The target is a bacterial cupin domain-containing protein.

Target sequence: MKYLRNIKPFEAIAMTDMVSHTGNTIASKALIDNDNTEIRFFSFASGESIDKEYYEMETLFVMIEGRAKILYNENDEVIINKGDIVAMEADIDYGVEALTDVKLFNILVKA

Starting binder sequence: MEIRVYAENGRIFVEVDDDVVLLELKGRRLVGELDPEKPDPDERQEVAEAIAAWVQENRELFGGKLPTVVVNEDIKIELR

Computed backbone of the complex, before any changes:
């Protein structure tokens, strides 16, 4: 692979097998992470969260398994369920709270 | 693959088979860089999990908040 990493070419892999957590942790794996693009798969243990942080890029959340709450700006939230996508504007703060065990990935882009 | 994590003379190492890698504590991250040509992606995650387990067993060394384990700048395990 020239640009993507942590994935074998020409082989199908179940998205639920991309990354897994052990115990009460959040494990993640990047397929690409550079100044303009990040694609990262996450596995959250139920009740785990990523605190609100600033993200310059636009974000697309893709929910593979479970249910999570995306917290954004001061007091806004949106629920994301299996099979959903949620887009986030650039230049905002957001965080993620796993309501169950969660598998999701996100795509962060800018020009 | 045999993975051993240990502290020696105030430094933390991971040994993967015959290779020894120094882990660097950079702020709230414990960072290791494995040979990009040797372990496949699944092996890097296994190494990261071994480091994370060791960190949890030795949490007194980190004072309060545990570091995030980062391997090859792409495998991350966040701990409580």
């Amino acid at each position: 692979m020239k640009y993507l990493r942590n994935i074998k070419p020409f082989e199908a892999i179940a998205m639920t097998d991309m990354v897994s957590h052990t115990g009460n942790t959040i494990a993640s794996k990047a397929l690409i992470d550079n100044d303009n693009t990040e694609i990262r798969f996450f596995s959250f243990a139920s009740g785990e969260s990523i605190d609100k942080e600033y993200y310059e890029m636009e974000t697309l959340f893709v929910m593979i398994e479970g249910r999570a709450k995306i917290l954004y700006n001061e007091n806004d939230e949106v629920i994301i369920n299996k099979g959903d996508i949620v887009a986030m504007e650039a230049d905002i703060d957001y965080g993620v709270e796993a309501l169950t065990d969660v598998k999701l990935f996100n795509i962060l882009v800018k020009a | 693959m045999e993975i051993r994590v240990y502290a020696e003379n105030g430094r933390i190492f991971v040994e993967v088979d015959d290779d020894v890698v120094l882990l660097e504590l950079k702020g709230r991250r414990l960072v290791g860089e494995l040979d990009p040509e040797k372990p496949d992606p699944d092996e890097r995650q296994e190494v990261a999990e071994a480091i994370a387990a060791w960190v949890q067993e030795n949490r007194e060394l980190f004072g309060g908040k545990l570091p995030t384990v980062v391997v090859n700048e792409d495998i991350k395990i966040e701990l409580r």

All structures described here, and all gains, losses and ties in binding, are computed estimates rather than measurements.

## Round 1

The binder's changes are arginine 44 to histidine in helix 1 and arginine 80 to histidine at the C-terminus. Arg44 hydrogen-bonds to target Asn6, and Arg80 forms a salt bridge with target Glu48. This variant is predicted to bind about as tightly as the parent sequence, which is retained. His44 has no lasting partner, while His80 hydrogen-bonds to Glu48, suggesting that neither arginine is essential.

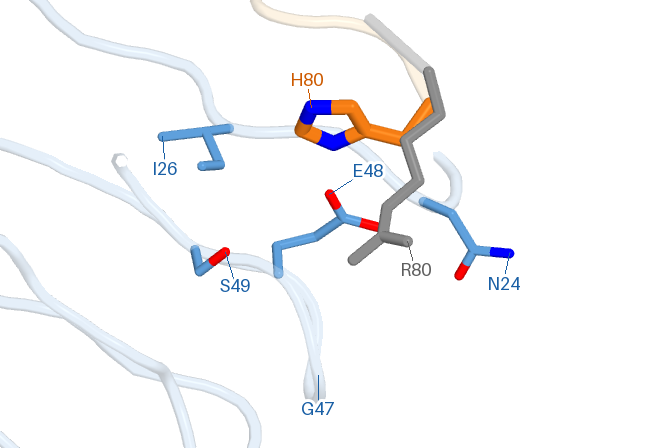
Arginine 80 to histidine near target Glu48, with the old side chain gray, the new one orange and target residues blue. Each close-up shows one of several predicted models, with close polar atoms joined by dashes; the description keeps to bonds found in a majority of the models.

## Round 2

Aspartate 74 changes to glutamate and lysine 76 to tryptophan. Asp74, in a loop, makes a salt bridge with target Arg5 and hydrogen bonds to Asn6, Ala30 and Arg40. Lys76, in strand 7, pairs with the backbone of target Ser28 and lies against Arg40. The mutant should, by prediction, bind far less avidly than the parent sequence. No reliable complex emerges, although either larger side chain might crowd the site.

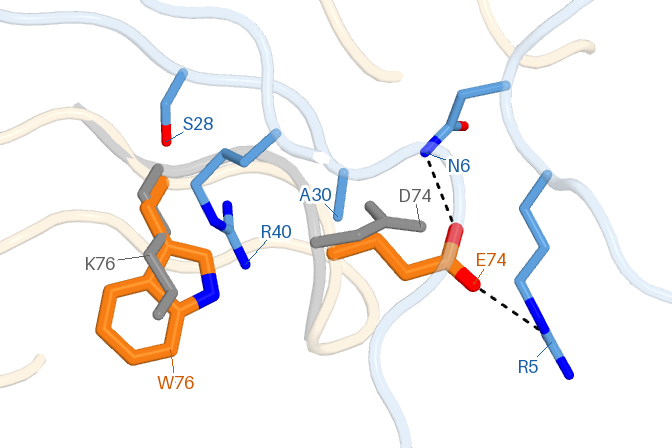
Aspartate 74 to glutamate and lysine 76 to tryptophan, with target Arg5, Ser28 and Arg40.

## Round 3

This round changes glutamate 49 to glutamine and lysine 76 to glutamate. Glu49, in helix 1, grazes target Ser20 and Thr22, and Lys76 sits near the target's similarly charged Arg40. Incorporating both is expected to leave affinity about the same. Gln49 hydrogen-bonds to the Ser20 backbone and Glu76 forms a salt bridge with Arg40. These favorable-looking contacts do not explain the tie, and neither change is kept.

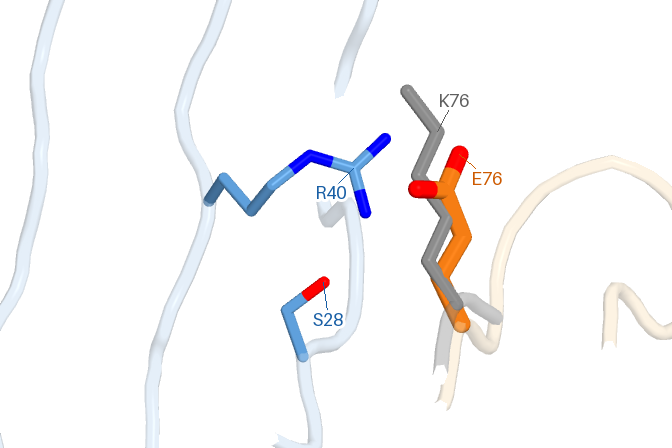
Lysine 76 to glutamate beside target Ser28 and Arg40.

## Round 4

Aspartate 74 changes to asparagine and arginine 80 to glutamate, replacing the salt-bridge partners of target Arg5 and Glu48. This variant is predicted to bind less tightly than the parent sequence. Its placement is uncertain, but losing the charge opposite Arg5 and setting an acid beside Glu48 could both contribute.

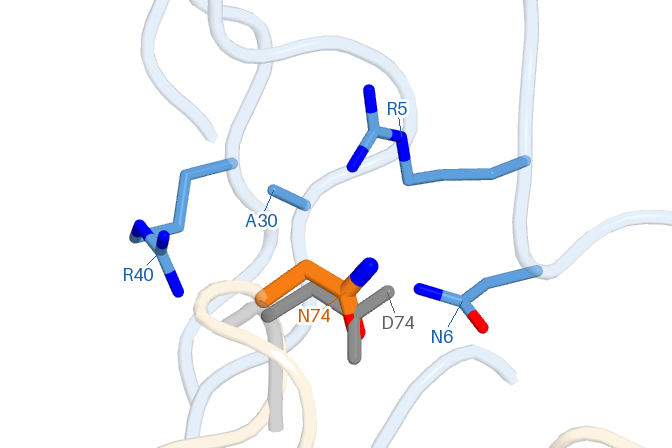
Aspartate 74 to asparagine among target Arg5, Asn6, Ala30 and Arg40.

## Round 5

The changes are glutamine 45 to tyrosine and isoleucine 77 to serine. Gln45, in helix 1, hydrogen-bonds to the backbone of target Ser20, and Ile77, in strand 7, rests against target Thr25. The mutant is expected to bind much less avidly than the parent sequence. With no dependable structure, lost nonpolar packing at 77 and excess bulk at 45 remain conjectures.

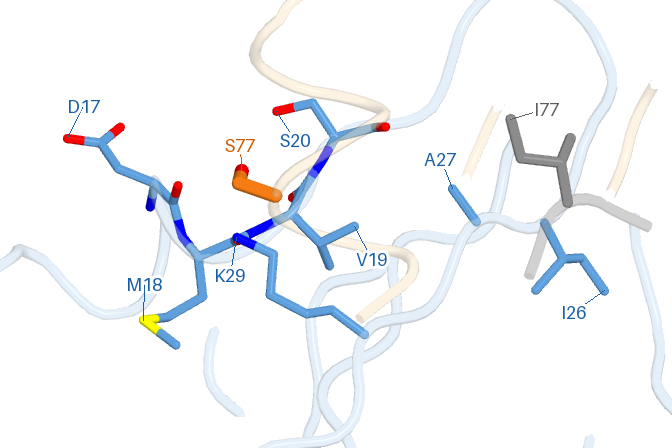
Isoleucine 77 to serine, overlaid on the parent's pose, near target Val19, Ile26 and Ala27.

## Round 6

Glutamate 49 changes to asparagine and glutamate 78 to valine. Glu49 only brushes the target, while Glu78 pairs with the backbone of target Ile26. Incorporating these is predicted to have little effect on affinity, and the parent sequence stays. Asn49 remains peripheral and Val78 keeps the backbone bond, which presumably needs no particular side chain.

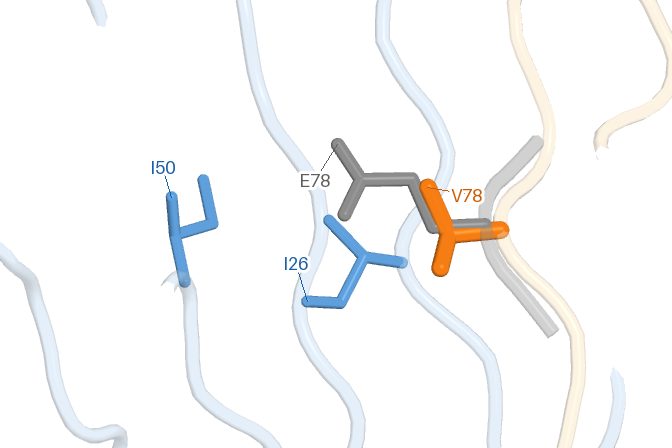
Glutamate 78 to valine beside target Ile26 and Ile50.

## Round 7

This round changes isoleucine 75 to threonine and arginine 80 to valine. Ile75 leans on target Lys29, and Arg80 pairs with target Glu48. The variant is computed to bind far less tightly than the parent sequence and cannot be placed reliably. Reduced nonpolar contact with Lys29, or the loss of a polar partner for Glu48, may be responsible.

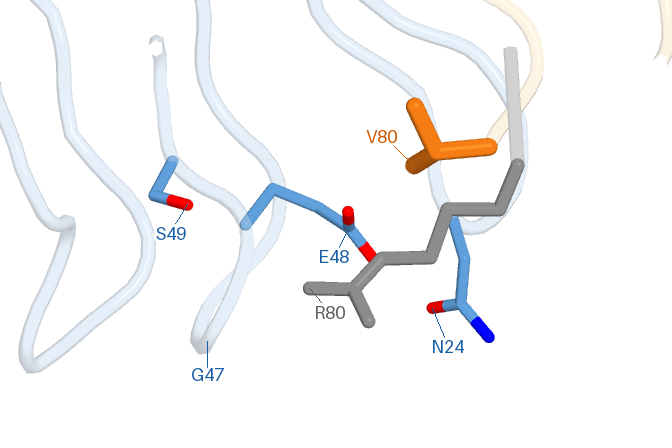
Arginine 80 to valine near target Asn24 and Glu48.

## Round 8

Aspartate 42 changes to asparagine and isoleucine 77 to valine. Asp42, in helix 1, just reaches target Lys29, and Ile77 contacts target Thr25. As modelled, the mutant should bind much as the parent sequence does, and it is set aside. Both contacts persist, so a smaller branched side chain appears sufficient at 77.

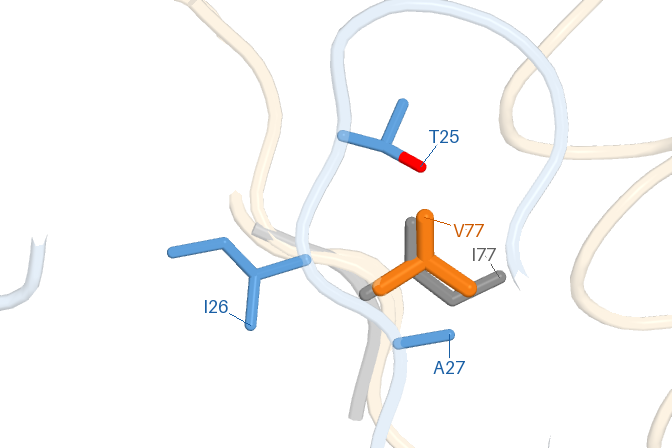
Isoleucine 77 to valine beside target Thr25, Ile26 and Ala27.

## Round 9

The changes are proline 41 to serine and glutamate 78 to tyrosine. Pro41, in helix 1, rests on target Asn6, and Glu78 holds target Ile26 through the backbone. Incorporating both is predicted to boost affinity greatly, and this variant becomes the parent sequence.

Tyr78 keeps the backbone bond and lies against target Ile26, Phe42 and Ile50. Ser41 still touches Asn6 and hydrogen-bonds to target Lys29, which gains a salt bridge with binder Asp42. Covering a hydrophobic patch with a ring and engaging Lys29 plausibly both help, though their shares cannot be separated.

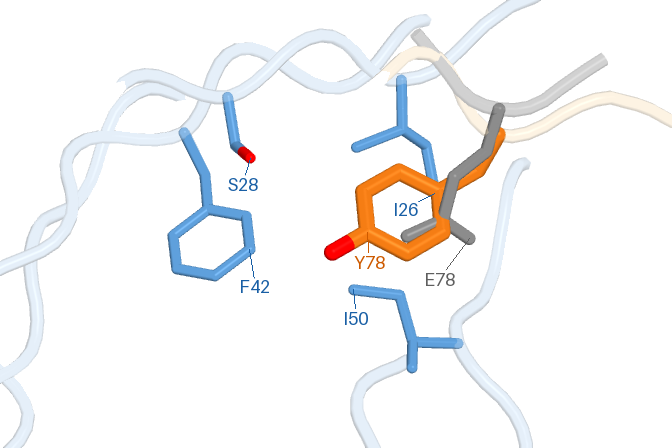
Glutamate 78 to tyrosine with target Ile26, Ser28, Phe42 and Ile50.

## Round 10

Aspartate 74 changes to serine and isoleucine 75 to valine, at the contacts with target Arg5 and Lys29 respectively. This variant is predicted to bind much less tightly than the parent sequence. Ser74 preserves the hydrogen bonds but loses Arg5, and Val75 no longer reaches Lys29. Binder Ser41 and Arg44 also lose their hydrogen bonds to the target, suggesting that the shorter side chains loosen the surrounding interface.

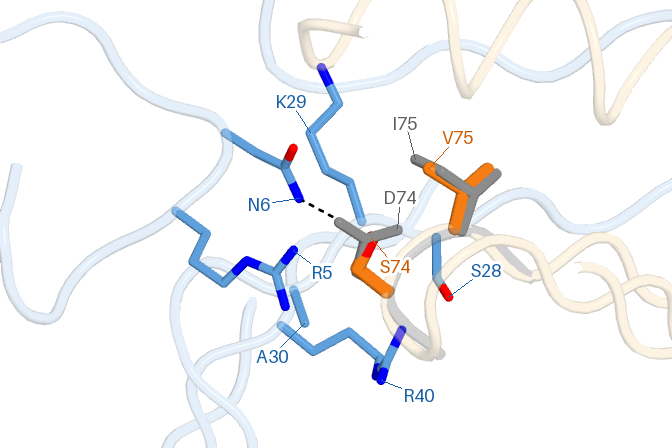
Aspartate 74 to serine and isoleucine 75 to valine, with target Arg5, Asn6 and Lys29.

## Round 11

This round changes arginine 44 to serine and lysine 76 to serine. Arg44 bonds to target Asn6, and Lys76 contacts target Ser28 and Arg40. The mutant is expected to bind less avidly than the parent sequence. Ser44 disengages, Ser76 keeps only the backbone bond, and binder Asp42 loses its salt bridge. Since round 1 tolerates losing the Arg44 bond, lost packing against Arg40 may matter more.

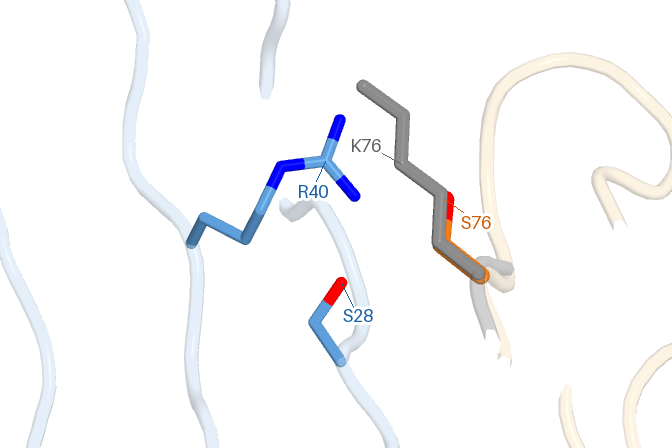
Lysine 76 to serine beside target Ser28 and Arg40.

## Round 12

Arginine 44 changes to leucine and aspartate 74 to histidine. Both old residues bond to target Asn6, and Asp74 also pairs with target Arg5. Incorporating these is predicted to reduce affinity sharply. Leu44 makes no stable contact, while His74 keeps the hydrogen bonds and touches Arg5 without a salt bridge. As in round 10, the missing negative charge is a likely cause.

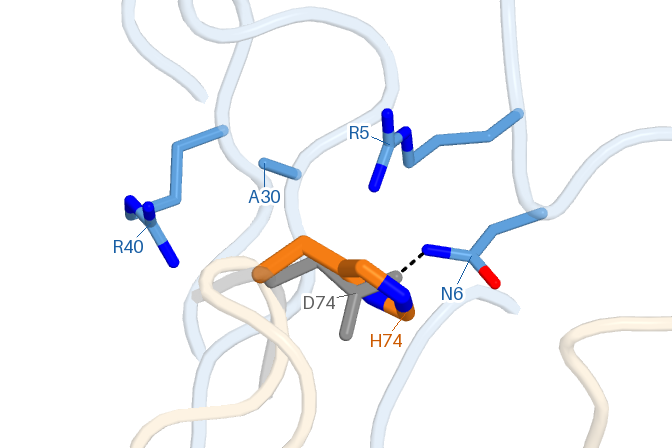
Aspartate 74 to histidine among target Arg5, Asn6, Ala30 and Arg40.

## Round 13

The changes are glutamine 45 to histidine and aspartate 74 to leucine. Gln45 bonds to target Ser20, and Asp74 occupies the polar site around target Arg5. The variant is computed to bind far less tightly than the parent sequence. Its binding mode is unresolved, but leucine probably suits a site between arginines poorly.

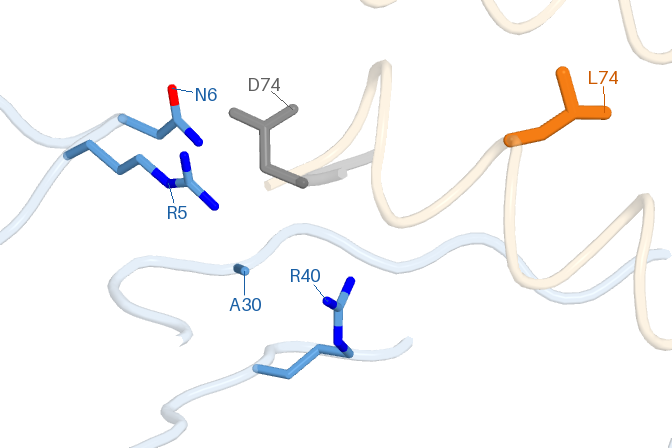
Aspartate 74 to leucine, overlaid on the parent's pose, near target Arg5, Asn6 and Arg40.

## Round 14

Glutamine 45 changes to leucine and glutamate 49 to histidine. Gln45 bonds to the backbone of target Ser20, while Glu49, a helical turn away, skims target Ser20, Thr22 and Ala27. The mutant should, by prediction, bind more avidly than the parent sequence, and replaces it.

Leu45 settles against target Val19. His49 takes over the Ser20 bond, contacts target His21 and hydrogen-bonds to Thr22. The changes appear complementary, adding nonpolar contact while keeping this target loop hydrogen-bonded.

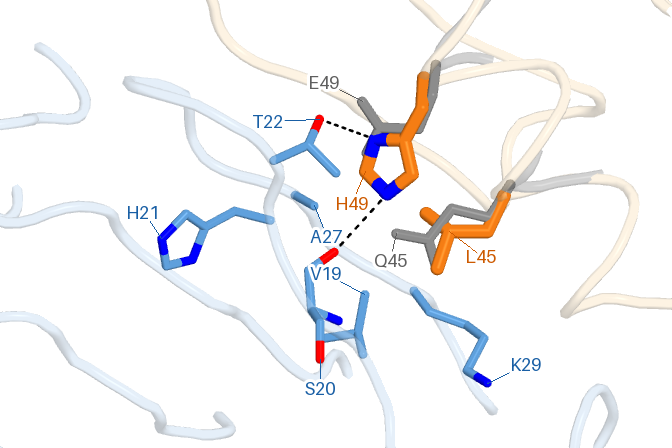
Glutamine 45 to leucine and glutamate 49 to histidine, with target Val19, Ser20, His21 and Thr22.

## Round 15

This round changes lysine 76 to histidine and isoleucine 77 to valine. Lys76 bonds to target Ser28 and lies along Arg40, while Ile77 touches target Thr25 and Ala27. Incorporating both is expected to raise affinity, and they are carried forward.

His76 keeps the backbone pairing and the Arg40 contact, Val77 keeps Thr25, and binder Tyr78 gains a hydrogen bond to Ser28 while leaving target Ile50. A largely neutral histidine may preserve packing without repelling Arg40. Valine's part in the tie of round 8 points toward His76, without isolating it.

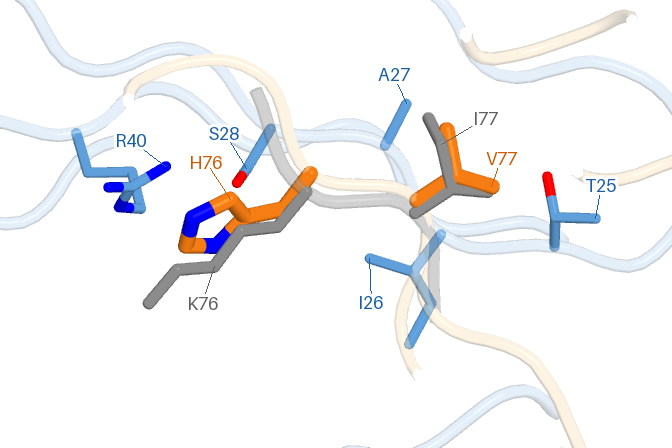
Lysine 76 to histidine and isoleucine 77 to valine, with target Thr25, Ser28 and Arg40.

## Round 16

Histidine 76 changes to proline and tyrosine 78 to arginine. Besides their backbone bonds, His76 contacts target Arg40, and Tyr78 contacts target Ile26, Ser28 and Phe42. This variant is predicted to bind far less tightly than the parent sequence. The backbone pairing survives, but the binder shifts, losing contacts with Arg40 and Phe42 and the salt bridge from its Lys65 to target Asp51. Proline may distort the strand, and arginine probably covers the hydrophobic patch less well.

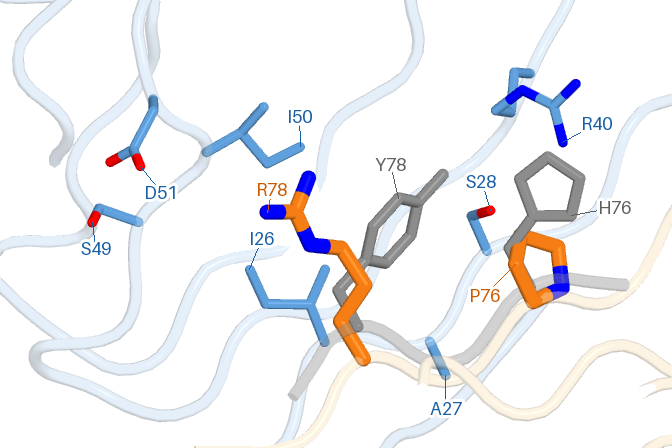
Histidine 76 to proline and tyrosine 78 to arginine, with target Ile26, Ser28, Arg40 and Ile50.

## Round 17

The changes are histidine 49 to asparagine and histidine 76 to lysine. His49 engages target Ser20, His21 and Thr22, and His76 rests against target Arg40. The mutant is expected to bind less avidly than the parent sequence. Asn49 retains only the Thr22 hydrogen bond, and Lys76 returns a positive charge beside Arg40. Either could account for the decline.

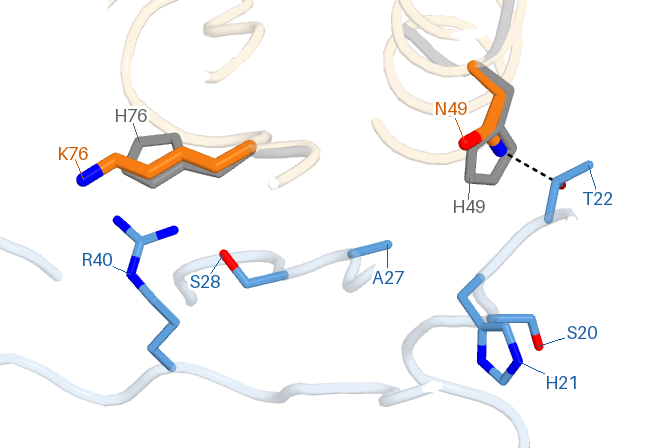
Histidine 49 to asparagine and histidine 76 to lysine, with target Ser20, Thr22 and Arg40.

## Final design

The best design is the variant from round 15, predicted to bind far more tightly than the starting binder.

Final sequence: MEIRVYAENGRIFVEVDDDVVLLELKGRRLVGELDPEKPDSDERLEVAHAIAAWVQENRELFGGKLPTVVVNEDIHVYLR

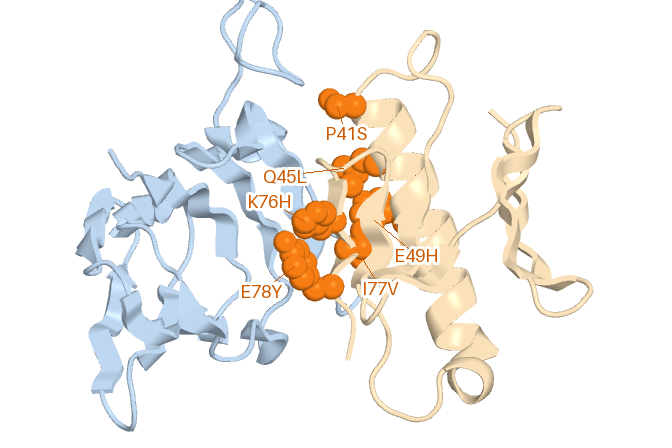
The whole final complex, with the target pale blue, the binder pale orange and side chains that differ from the start as orange spheres.

The predictions favor a binder whose residues 74, 76 and 78 pair with the backbone of target Ala30, Ser28 and Ile26. Along this segment they favor aspartate at 74 opposite target Arg5, histidine at 76 against target Arg40, and an aromatic tyrosine at 78 over target Ile26 and Phe42. Between these lie branched nonpolar residues, isoleucine at 75 and valine or isoleucine at 77. At 80, arginine or histidine supplies a polar partner for target Glu48.

In helix 1, the favored arrangement has Ser41 and Asp42 engaging target Lys29, Leu45 on target Val19, and His49 bonding to target Ser20 and Thr22. Because the changes come in pairs, these individual preferences are inferences. The predictions argue most consistently against replacing binder Asp74, and more tentatively against proline, tryptophan or serine at 76, small polar residues at 75 or 77, and arginine at 78.